# Nanobody variants against the mitochondrial 10 kDa heat shock protein

Target sequence: MAAVKRFRPLLDRVLVQRLSPETKTKSGLVIPEKAQEKVNEAKVVAVGAGGRNKGGEVVPVSVTIGDTVLVPEYGGTKLKFDDEDYVLLRDGDILGTFNS

Starting nanobody, numbered sequentially like the target: QVQLQESGGGLVQAGGSLRLSCAASGSKSGFSIMGWYRQAPGKEREFVAGITVVEKTNYADSVKGRFTISRDNAKNTVYLQMNSLKPEDTAVYYCAVSTVFPPDLKALDEDDFDYWGQGTQVTVSS

A model of the two together, with the target as the first chain:
Amino acid sequence: MAAVKRFRPLLDRVLVQRLSPETKTKSGLVIPEKAQEKVNEAKVVAVGAGGRNKGGEVVPVSVTIGDTVLVPEYGGTKLKFDDEDYVLLRDGDILGTFNS
Amino acid sequence: QVQLQESGGGLVQAGGSLRLSCAASGSKSGFSIMGWYRQAPGKEREFVAGITVVEKTNYADSVKGRFTISRDNAKNTVYLQMNSLKPEDTAVYYCAVSTVFPPDLKALDEDDFDYWGQGTQVTVSS
């Protein structure tokens, strides 16, 4: 079976999964998809080895697998694995990290 | 230089419990998969349990319902809670970690794991 089993981000690329939007109110009522806010928080699931600086040295990416990060509202390359959506970004496009 | 340190092994009577821990140090990337393998004398090393960064889990059939895997991403540490231990659980237990993506716990190969611990002995007396 020739399934795509592995993906490794190259250079300073980082693969993230956006956190799920709230689908229910605190009382348990289902929030319609049209009213759900786009979530700009994401979990880092894969990282590249880092980009190269002018001296040819590898500069590691600024995040690690498992981090929760703030990402741009739009942009990046969308990818799908096992029916789940992911976004491939450059390290420099990530806006910040939550909780270390 | 990633280093893995297992702890929590030992001697326990059948029906007892142990909790294994494995802390990873030296990683700048973190890990998408953390897991446990075991090897009894004279046998091939076998998969016990694995857990992904999003906390999906898989277990060998022989340990389902008795063992629970968990992880603490902030500490880069994986745990194995072993309950209702049997003499057949006697083995050296190895932790292993990987950065492979997507993490397919059902199709894991030992070659998918980048780093392995030294192992900790678990002995279950009858």

All structures and binding effects described here were predicted by computer, and none was measured.

## Serine 29 to isoleucine, valine 53 to aspartate

In the starting nanobody, the first baseline, Ser29 of CDR1 made a backbone hydrogen bond with target Ile65, and Val53 of CDR2 rested against target Val45 and Ile65. Swapping both made the design far less likely to bind, by the model. No reliable pose emerged. Burying a charge against two hydrophobic side chains was a plausible cost, though Ile29 may have contributed.

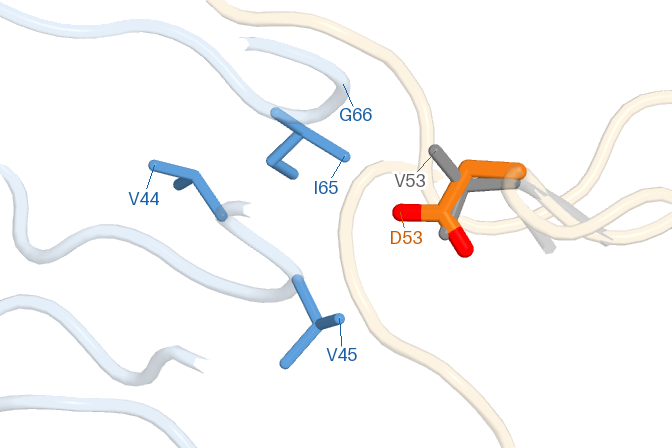
Valine 53 to aspartate, overlaid on the earlier pose near target Val45 and Ile65, with the old side chain gray, the new one orange and target residues blue. In every panel, a dashed line is a polar contact in that particular model; the description keeps to bonds found in a majority of the models.

## Serine 29 to phenylalanine, aspartate 111 to serine

Ser29 bonded to target Ile65, whereas Asp111 of CDR3 had no lasting contact. These swaps were computed to be roughly neutral and were not kept. Phe29 preserved the backbone bond, which needs no particular side chain, and Ser111 stayed free of the target.

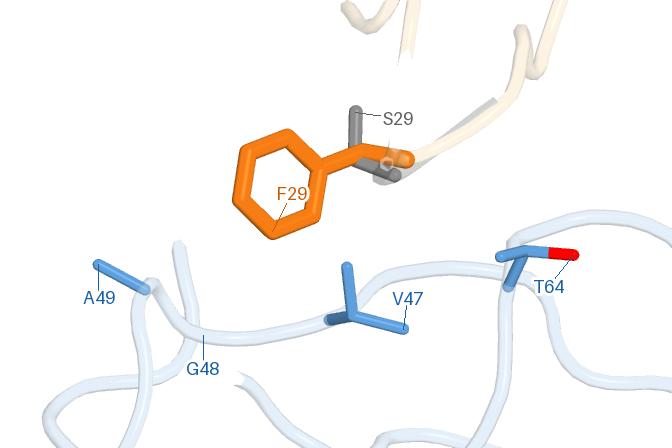
Serine 29 to phenylalanine, near target Val47, Ala49 and Thr64.

## Serine 29 to tyrosine, threonine 99 to phenylalanine, phenylalanine 101 to isoleucine, alanine 107 to tyrosine

Besides Ser29, this variant changed three CDR3 residues. Thr99 hydrogen-bonded to target Arg8 and touched Ile65, while Ala107 made no steady contact. Phe101 paired its backbone with target Phe7 and lay against Leu15, Val45, Ala46, Phe81 and Tyr86.

The combination was expected to hurt greatly, and the model could not place it confidently. Isoleucine may have filled the ring's hydrophobic site poorly, but four swaps shared the blame.

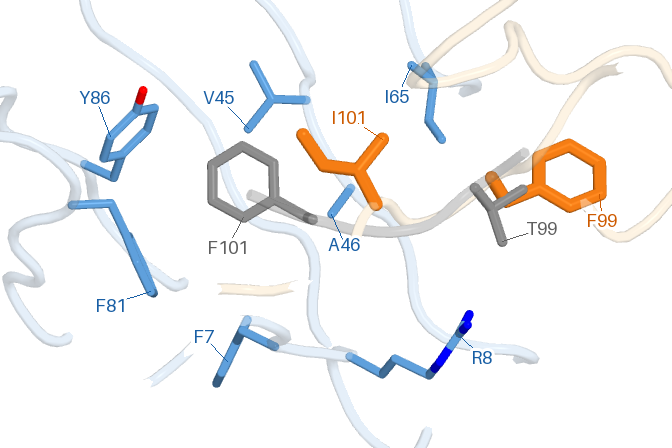
Phenylalanine 101 to isoleucine and threonine 99 to phenylalanine, overlaid on the earlier pose near target Phe7, Arg8 and Val45.

## Alanine 107 to methionine, aspartate 112 to proline

Ala107 had no regular partner, while Asp112, also in CDR3, formed a salt bridge with target Arg6. By the score, the variant was about level with the baseline, which stayed. Met107 reached target Val4 and binder Ser32 bonded to the target's Val45 backbone. However, Pro112 only grazed Arg6, and binder Thr99 and Phe101 lost some packing, so gains and losses may have cancelled.

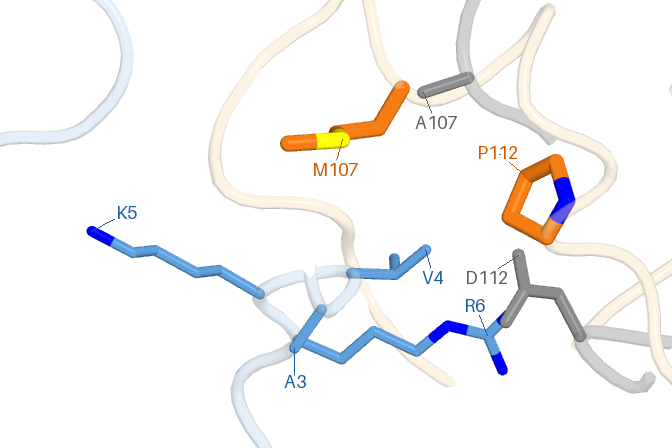
Alanine 107 to methionine and aspartate 112 to proline, near target Val4 and Arg6.

## Valine 53 to glycine, aspartate 112 to asparagine

Val53 covered target Val45 and Ile65, and Asp112 paired with target Arg6. Replacing them was computed to be unfavorable, leaving no dependable pose. Since the preceding variant had tolerated losing that salt bridge, the missing valine side chain was the likelier cause.

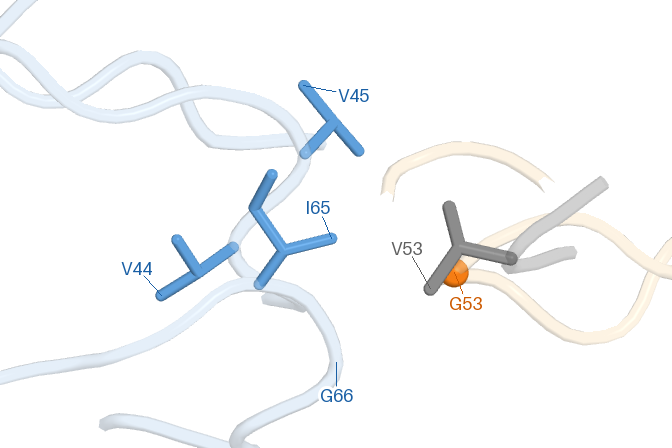
Valine 53 to glycine, near target Val45 and Ile65.

## Phenylalanine 31 to glutamate, phenylalanine 101 to tryptophan

Phe31 of CDR1 brushed target Ile65, and Phe101 occupied the hydrophobic site around target Leu15 and Val45. The variant was far inferior by the score, and its placement was uncertain. Tryptophan may have been too large, or glutamate unsuited to its nonpolar neighbor.

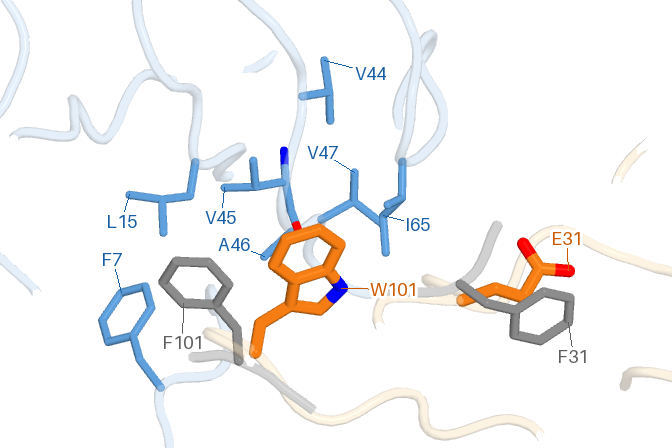
Phenylalanine 101 to tryptophan and phenylalanine 31 to glutamate, overlaid on the earlier pose near target Leu15, Val45 and Ile65.

## Threonine 99 to glutamine, valine 100 to methionine, proline 102 to glycine, proline 103 to glycine

In CDR3, Thr99 contacted target Arg8 and Ile65, Val100 lay on target Arg6, and Pro102 met target Lys5, Arg6 and Phe81. Pro103 had no consistent contact. Together the swaps were expected to help, and the variant became the baseline.

Met100 spanned target Arg6 and Phe7, and Gly103 made a backbone bond with target Lys5, although Gln99 and Gly102 touched little. Binder Lys28, Ser32 and Lys56 gained polar links to target Thr64, Val45 and Asp82, respectively. A more flexible loop may have let the nanobody settle differently, but no swap could be credited alone.

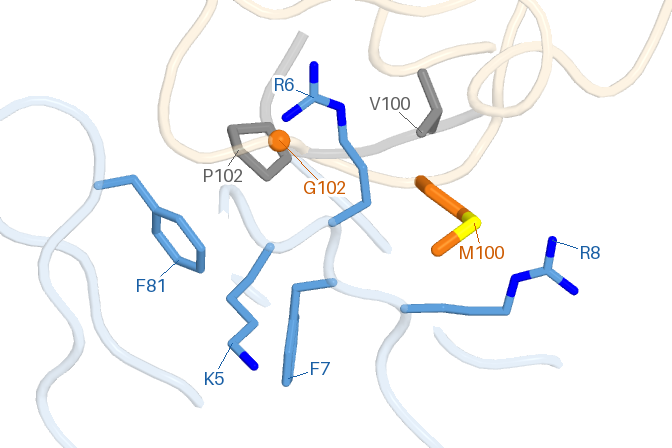
Proline 102 to glycine and valine 100 to methionine, near target Lys5, Arg6 and Phe7.

## Serine 29 to arginine, phenylalanine 101 to tyrosine

Ser29 still offered only its backbone to target Ile65, and Phe101 lay among target Leu15, Val45, Phe81 and Tyr86. By the model, this variant was more likely to bind, and both swaps were carried forward.

Arg29 kept the backbone bond, lay along target Val47 and Ala49, and hydrogen-bonded to the Val47 backbone. Tyr101 gave up packing on target Phe81 but hydrogen-bonded to target Tyr86. Each apparently combined nonpolar contact with a polar tip that found a partner.

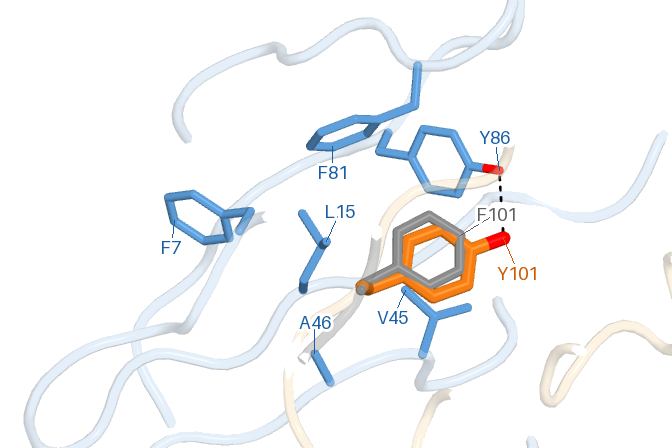
Phenylalanine 101 to tyrosine, near target Leu15, Val45 and Tyr86.

## Serine 32 to alanine, tyrosine 101 to phenylalanine

Ser32 of CDR1 bonded to the target's Val45 backbone, and Tyr101 to target Tyr86. Removing both hydroxyls proved inferior by the score. Ala32 barely reached the target, and Phe101 regained target Phe81, which seemingly did not repay two lost hydrogen bonds.

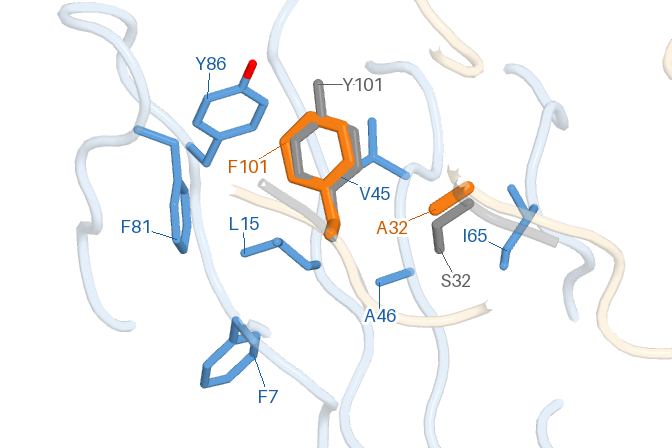
Tyrosine 101 to phenylalanine and serine 32 to alanine, near target Val45, Phe81 and Tyr86.

## Phenylalanine 31 to tyrosine, serine 32 to asparagine, aspartate 104 to glycine, leucine 105 to aspartate

Phe31 grazed target Ile65, and Ser32 bonded to target Val45. In CDR3, Asp104 made a backbone hydrogen bond to target Arg6 while sitting near the like-charged Asp82, and Leu105 brushed Arg6. The set was computed to be strongly unfavorable. With no trustworthy pose and two loops altered, the cause remained unclear.

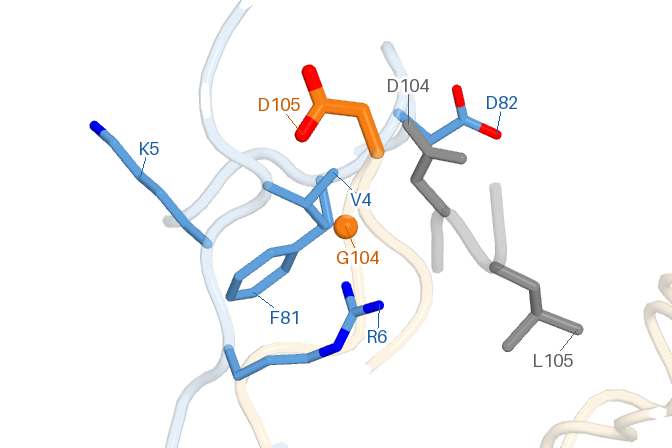
Aspartate 104 to glycine and leucine 105 to aspartate, overlaid on the earlier pose near target Arg6 and Asp82.

## Lysine 28 to arginine, glycine 103 to proline

Lys28 of CDR1 bonded through its backbone to target Thr64, and Gly103 now lightly touched target Phe81 and Asp82. The swaps were expected to make little difference, so the baseline stood. Arg28 kept its bond and reached target Pro60, and Pro103 met target Phe81. Losing the salt bridge from binder Lys56 to target Asp82 may have offset these gains.

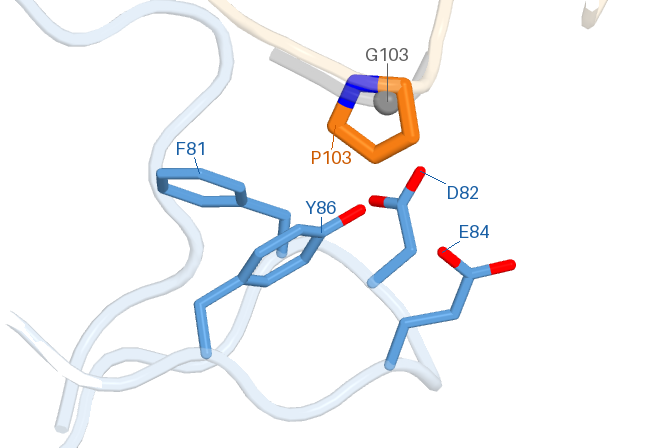
Glycine 103 to proline, near target Phe81 and Asp82.

## Glycine 103 to proline, alanine 107 to aspartate

Gly103 skimmed target Phe81 and Asp82, while Ala107 by now rested on target Val4. This pairing was superior by the score and became the baseline.

Pro103 lay against both Phe81 and Tyr86 of the target, though binder Lys56 again lost target Asp82. Asp107 only grazed target Lys5 and Arg6, but its charge may have suited that basic stretch. Because proline had brought no net gain alongside Arg28, it could not take sole credit.

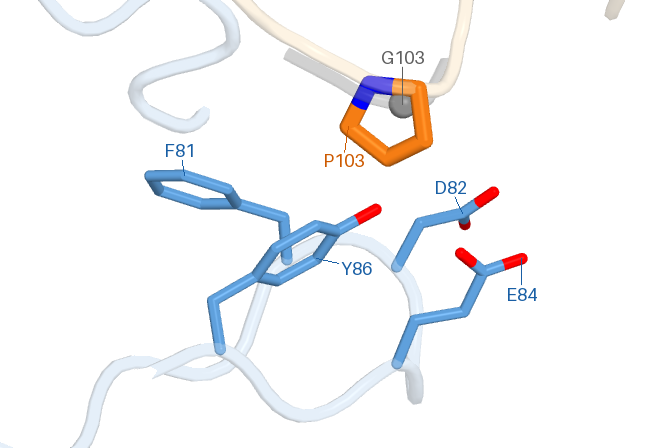
Glycine 103 to proline, near target Phe81 and Tyr86.

## Tyrosine 101 to phenylalanine, aspartate 114 to glutamine

Tyr101 hydrogen-bonded to target Tyr86, and Asp114 of CDR3 formed a salt bridge with target Arg8. The model found the variant much less likely to bind. Both links vanished, as did binder Pro103's contact with Tyr86 and binder Asp104's bond to target Arg6. The drop exceeded that of the earlier Phe101 reversion, hinting that the salt bridge mattered.

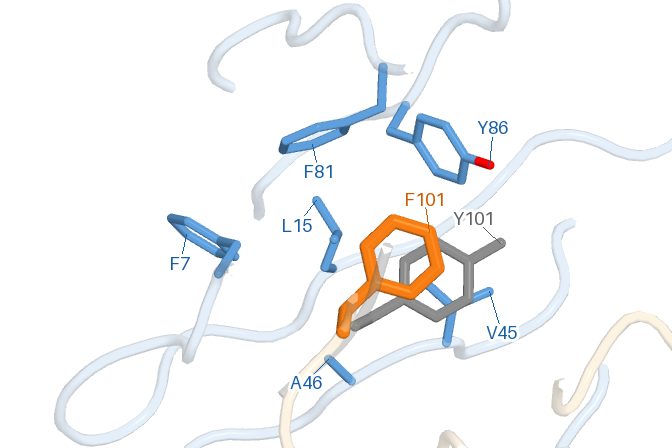
Tyrosine 101 to phenylalanine, near target Phe81 and Tyr86.

## Proline 103 to tyrosine, aspartate 107 to glycine

Pro103 sat against target Phe81 and Tyr86, with Asp107 near target Lys5 and Arg6. These swaps were expected to hurt badly. Tyr103 left the aromatic pair and only brushed Lys5. Gly107 gained a backbone bond to Arg6, but binder Asp104 lost its own, suggesting that the loop had rearranged at a cost.

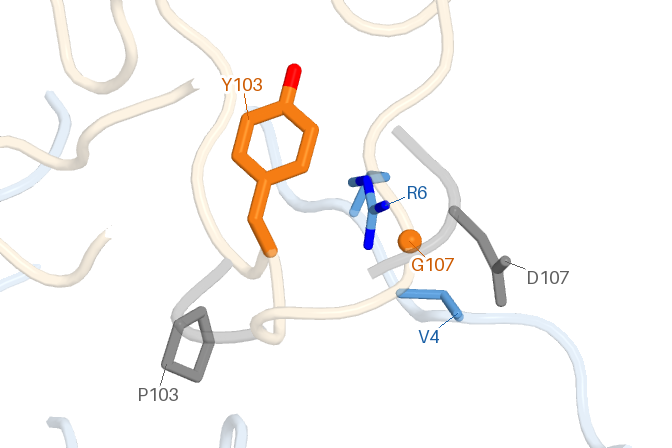
Proline 103 to tyrosine and aspartate 107 to glycine, near target Val4 and Arg6, with the old binder overlaid on the new pose.

## Glycine 30 to proline, leucine 108 to alanine

Gly30 of CDR1 lightly touched target Thr64 and Ile65, and Leu108 of CDR3 grazed target Arg6. The pair was computed to be highly unfavorable and gave no credible pose. Such faint contacts did not explain the loss, though proline may have forbidden a backbone shape that glycine allowed.

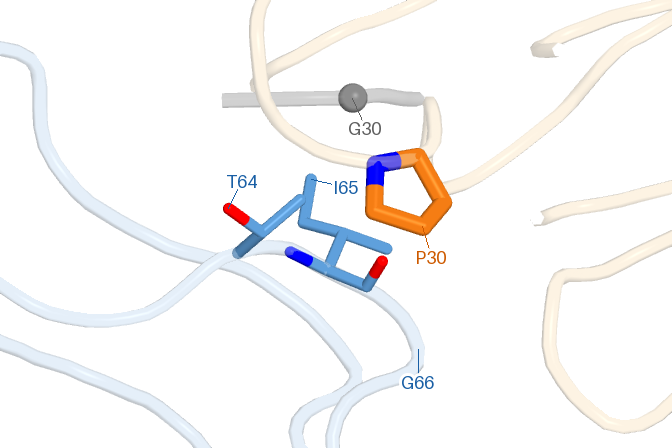
Glycine 30 to proline, overlaid on the earlier pose near target Thr64 and Ile65.

## Arginine 29 to serine, isoleucine 33 to tryptophan, proline 103 to threonine, aspartate 107 to threonine

Arg29 engaged target Val47 and Ala49, and Ile33 of CDR1 lay on target Arg6. Pro103 met target Phe81 and Tyr86, and Asp107 grazed target Lys5 and Arg6. The variant was less likely to bind, by the model. Ser29 kept only its backbone bond, Trp33 and Thr107 had no stable contact, and Thr103 touched weakly. The loss was probably spread over several sites.

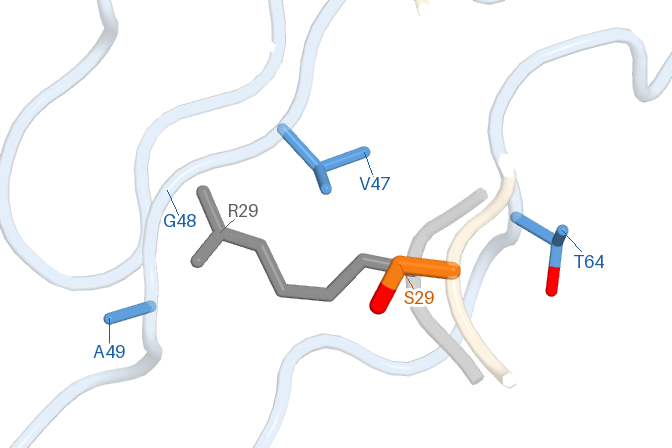
Arginine 29 to serine, near target Val47 and Ala49.

## Glycine 30 to alanine, aspartate 104 to asparagine

Gly30 skimmed target Thr64 and Ile65, while Asp104 bonded to target Arg6 and pressed against the like-charged Asp82. By the score, the result was far inferior.

Asn104 hydrogen-bonded to Asp82 instead of Arg6, and Ala30 packed against Ile65. However, binder Lys28 and Arg29 lost their backbone bonds to Thr64 and Ile65. Even a methyl group at position 30 may have displaced CDR1, outweighing any relief of charge repulsion.

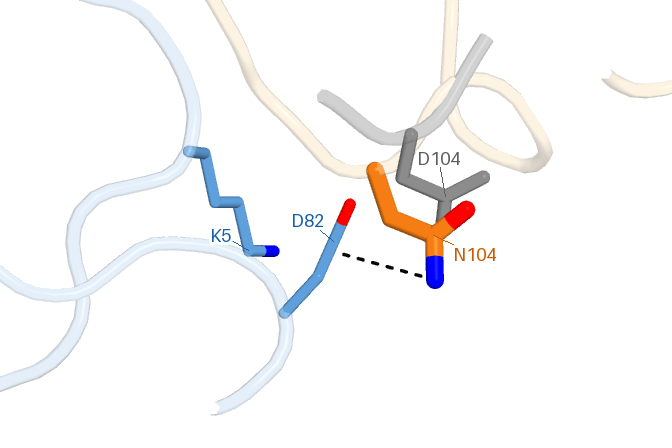
Aspartate 104 to asparagine, near target Lys5 and Asp82.

## Valine 53 to isoleucine, tyrosine 101 to phenylalanine, glycine 102 to alanine, glutamate 110 to proline

Val53 covered target Val45 and Ile65, Tyr101 bonded to target Tyr86, and Gly102 brushed target Lys5 and Arg6. Glu110 of CDR3 had no steady partner. The swaps were expected to hurt.

Ile53 additionally reached target Gly66, while contacts at 102 and 110 were unchanged. The likelier costs were the lost Tyr86 hydrogen bond and the slipping of binder Pro103 and Asp104 from target Tyr86 and Arg6.

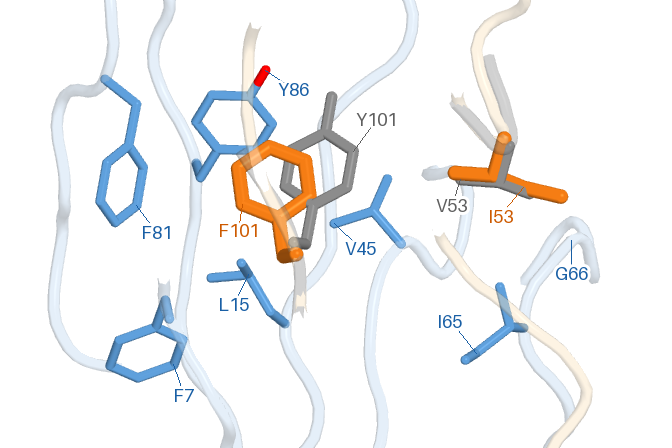
Tyrosine 101 to phenylalanine and valine 53 to isoleucine, near target Val45, Ile65 and Tyr86.

## Arginine 29 to serine, tyrosine 101 to phenylalanine

Arg29 and Tyr101 hydrogen-bonded to target Val47 and Tyr86, respectively. Restoring the starting residues was computed to be very unfavorable. Both bonds disappeared, along with the packing on target Val47 and Ala49, and binder Lys56's renewed salt bridge to target Asp82 evidently did not compensate. This supported the pair's value without separating their shares.

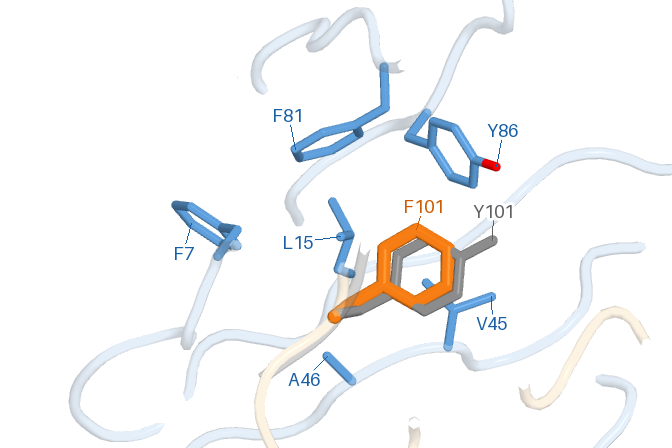
Tyrosine 101 to phenylalanine, near target Leu15, Phe81 and Tyr86.

## The final design and the target's preferences

The best design was the baseline that introduced Asp107: QVQLQESGGGLVQAGGSLRLSCAASGSKRGFSIMGWYRQAPGKEREFVAGITVVEKTNYADSVKGRFTISRDNAKNTVYLQMNSLKPEDTAVYYCAVSQMYGPDLKDLDEDDFDYWGQGTQVTVSS

It also carried Arg29, Gln99, Met100, Tyr101 and Gly102, with position 103 back at proline. By the model, it was far more likely to bind than the starting nanobody, and its interface was predicted with confidence.

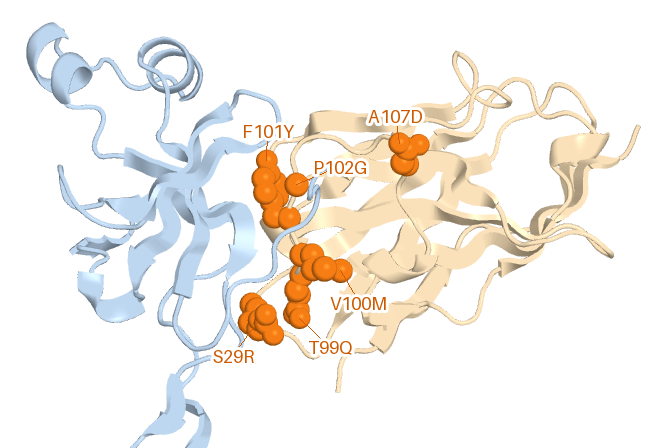
The final complex, with the target pale blue, the binder pale orange and side chains that differ from the start as orange spheres.

The predictions favored tyrosine at binder position 101, with its ring against target Leu15 and Val45, its hydroxyl bonded to Tyr86 and its backbone paired with Phe7. Nearby, they favored a long nonpolar Met100 across target Arg6, Phe7 and Arg8, and a compact Pro103 on target Phe81 and Tyr86. Acidic residues suited the target's basic stretch, with binder Asp114 paired to Arg8, Asp112 more dispensably to Arg6, and Asp107 close by.

In the other loops, the model preferred a long Arg29 reaching target Val47, a small Ser32 bonding to the target's Val45 backbone, and a branched hydrophobic residue at 53 over target Val45 and Ile65. Binder Lys56 kept a salt bridge with target Glu84.

The predictions argued against replacing Gly30, putting a charge or glycine at 53, a bulky ring at 103, anything tried other than tyrosine at 101, and neutralizing Asp114. Every swap was made alongside others, so each of these preferences remains an inference.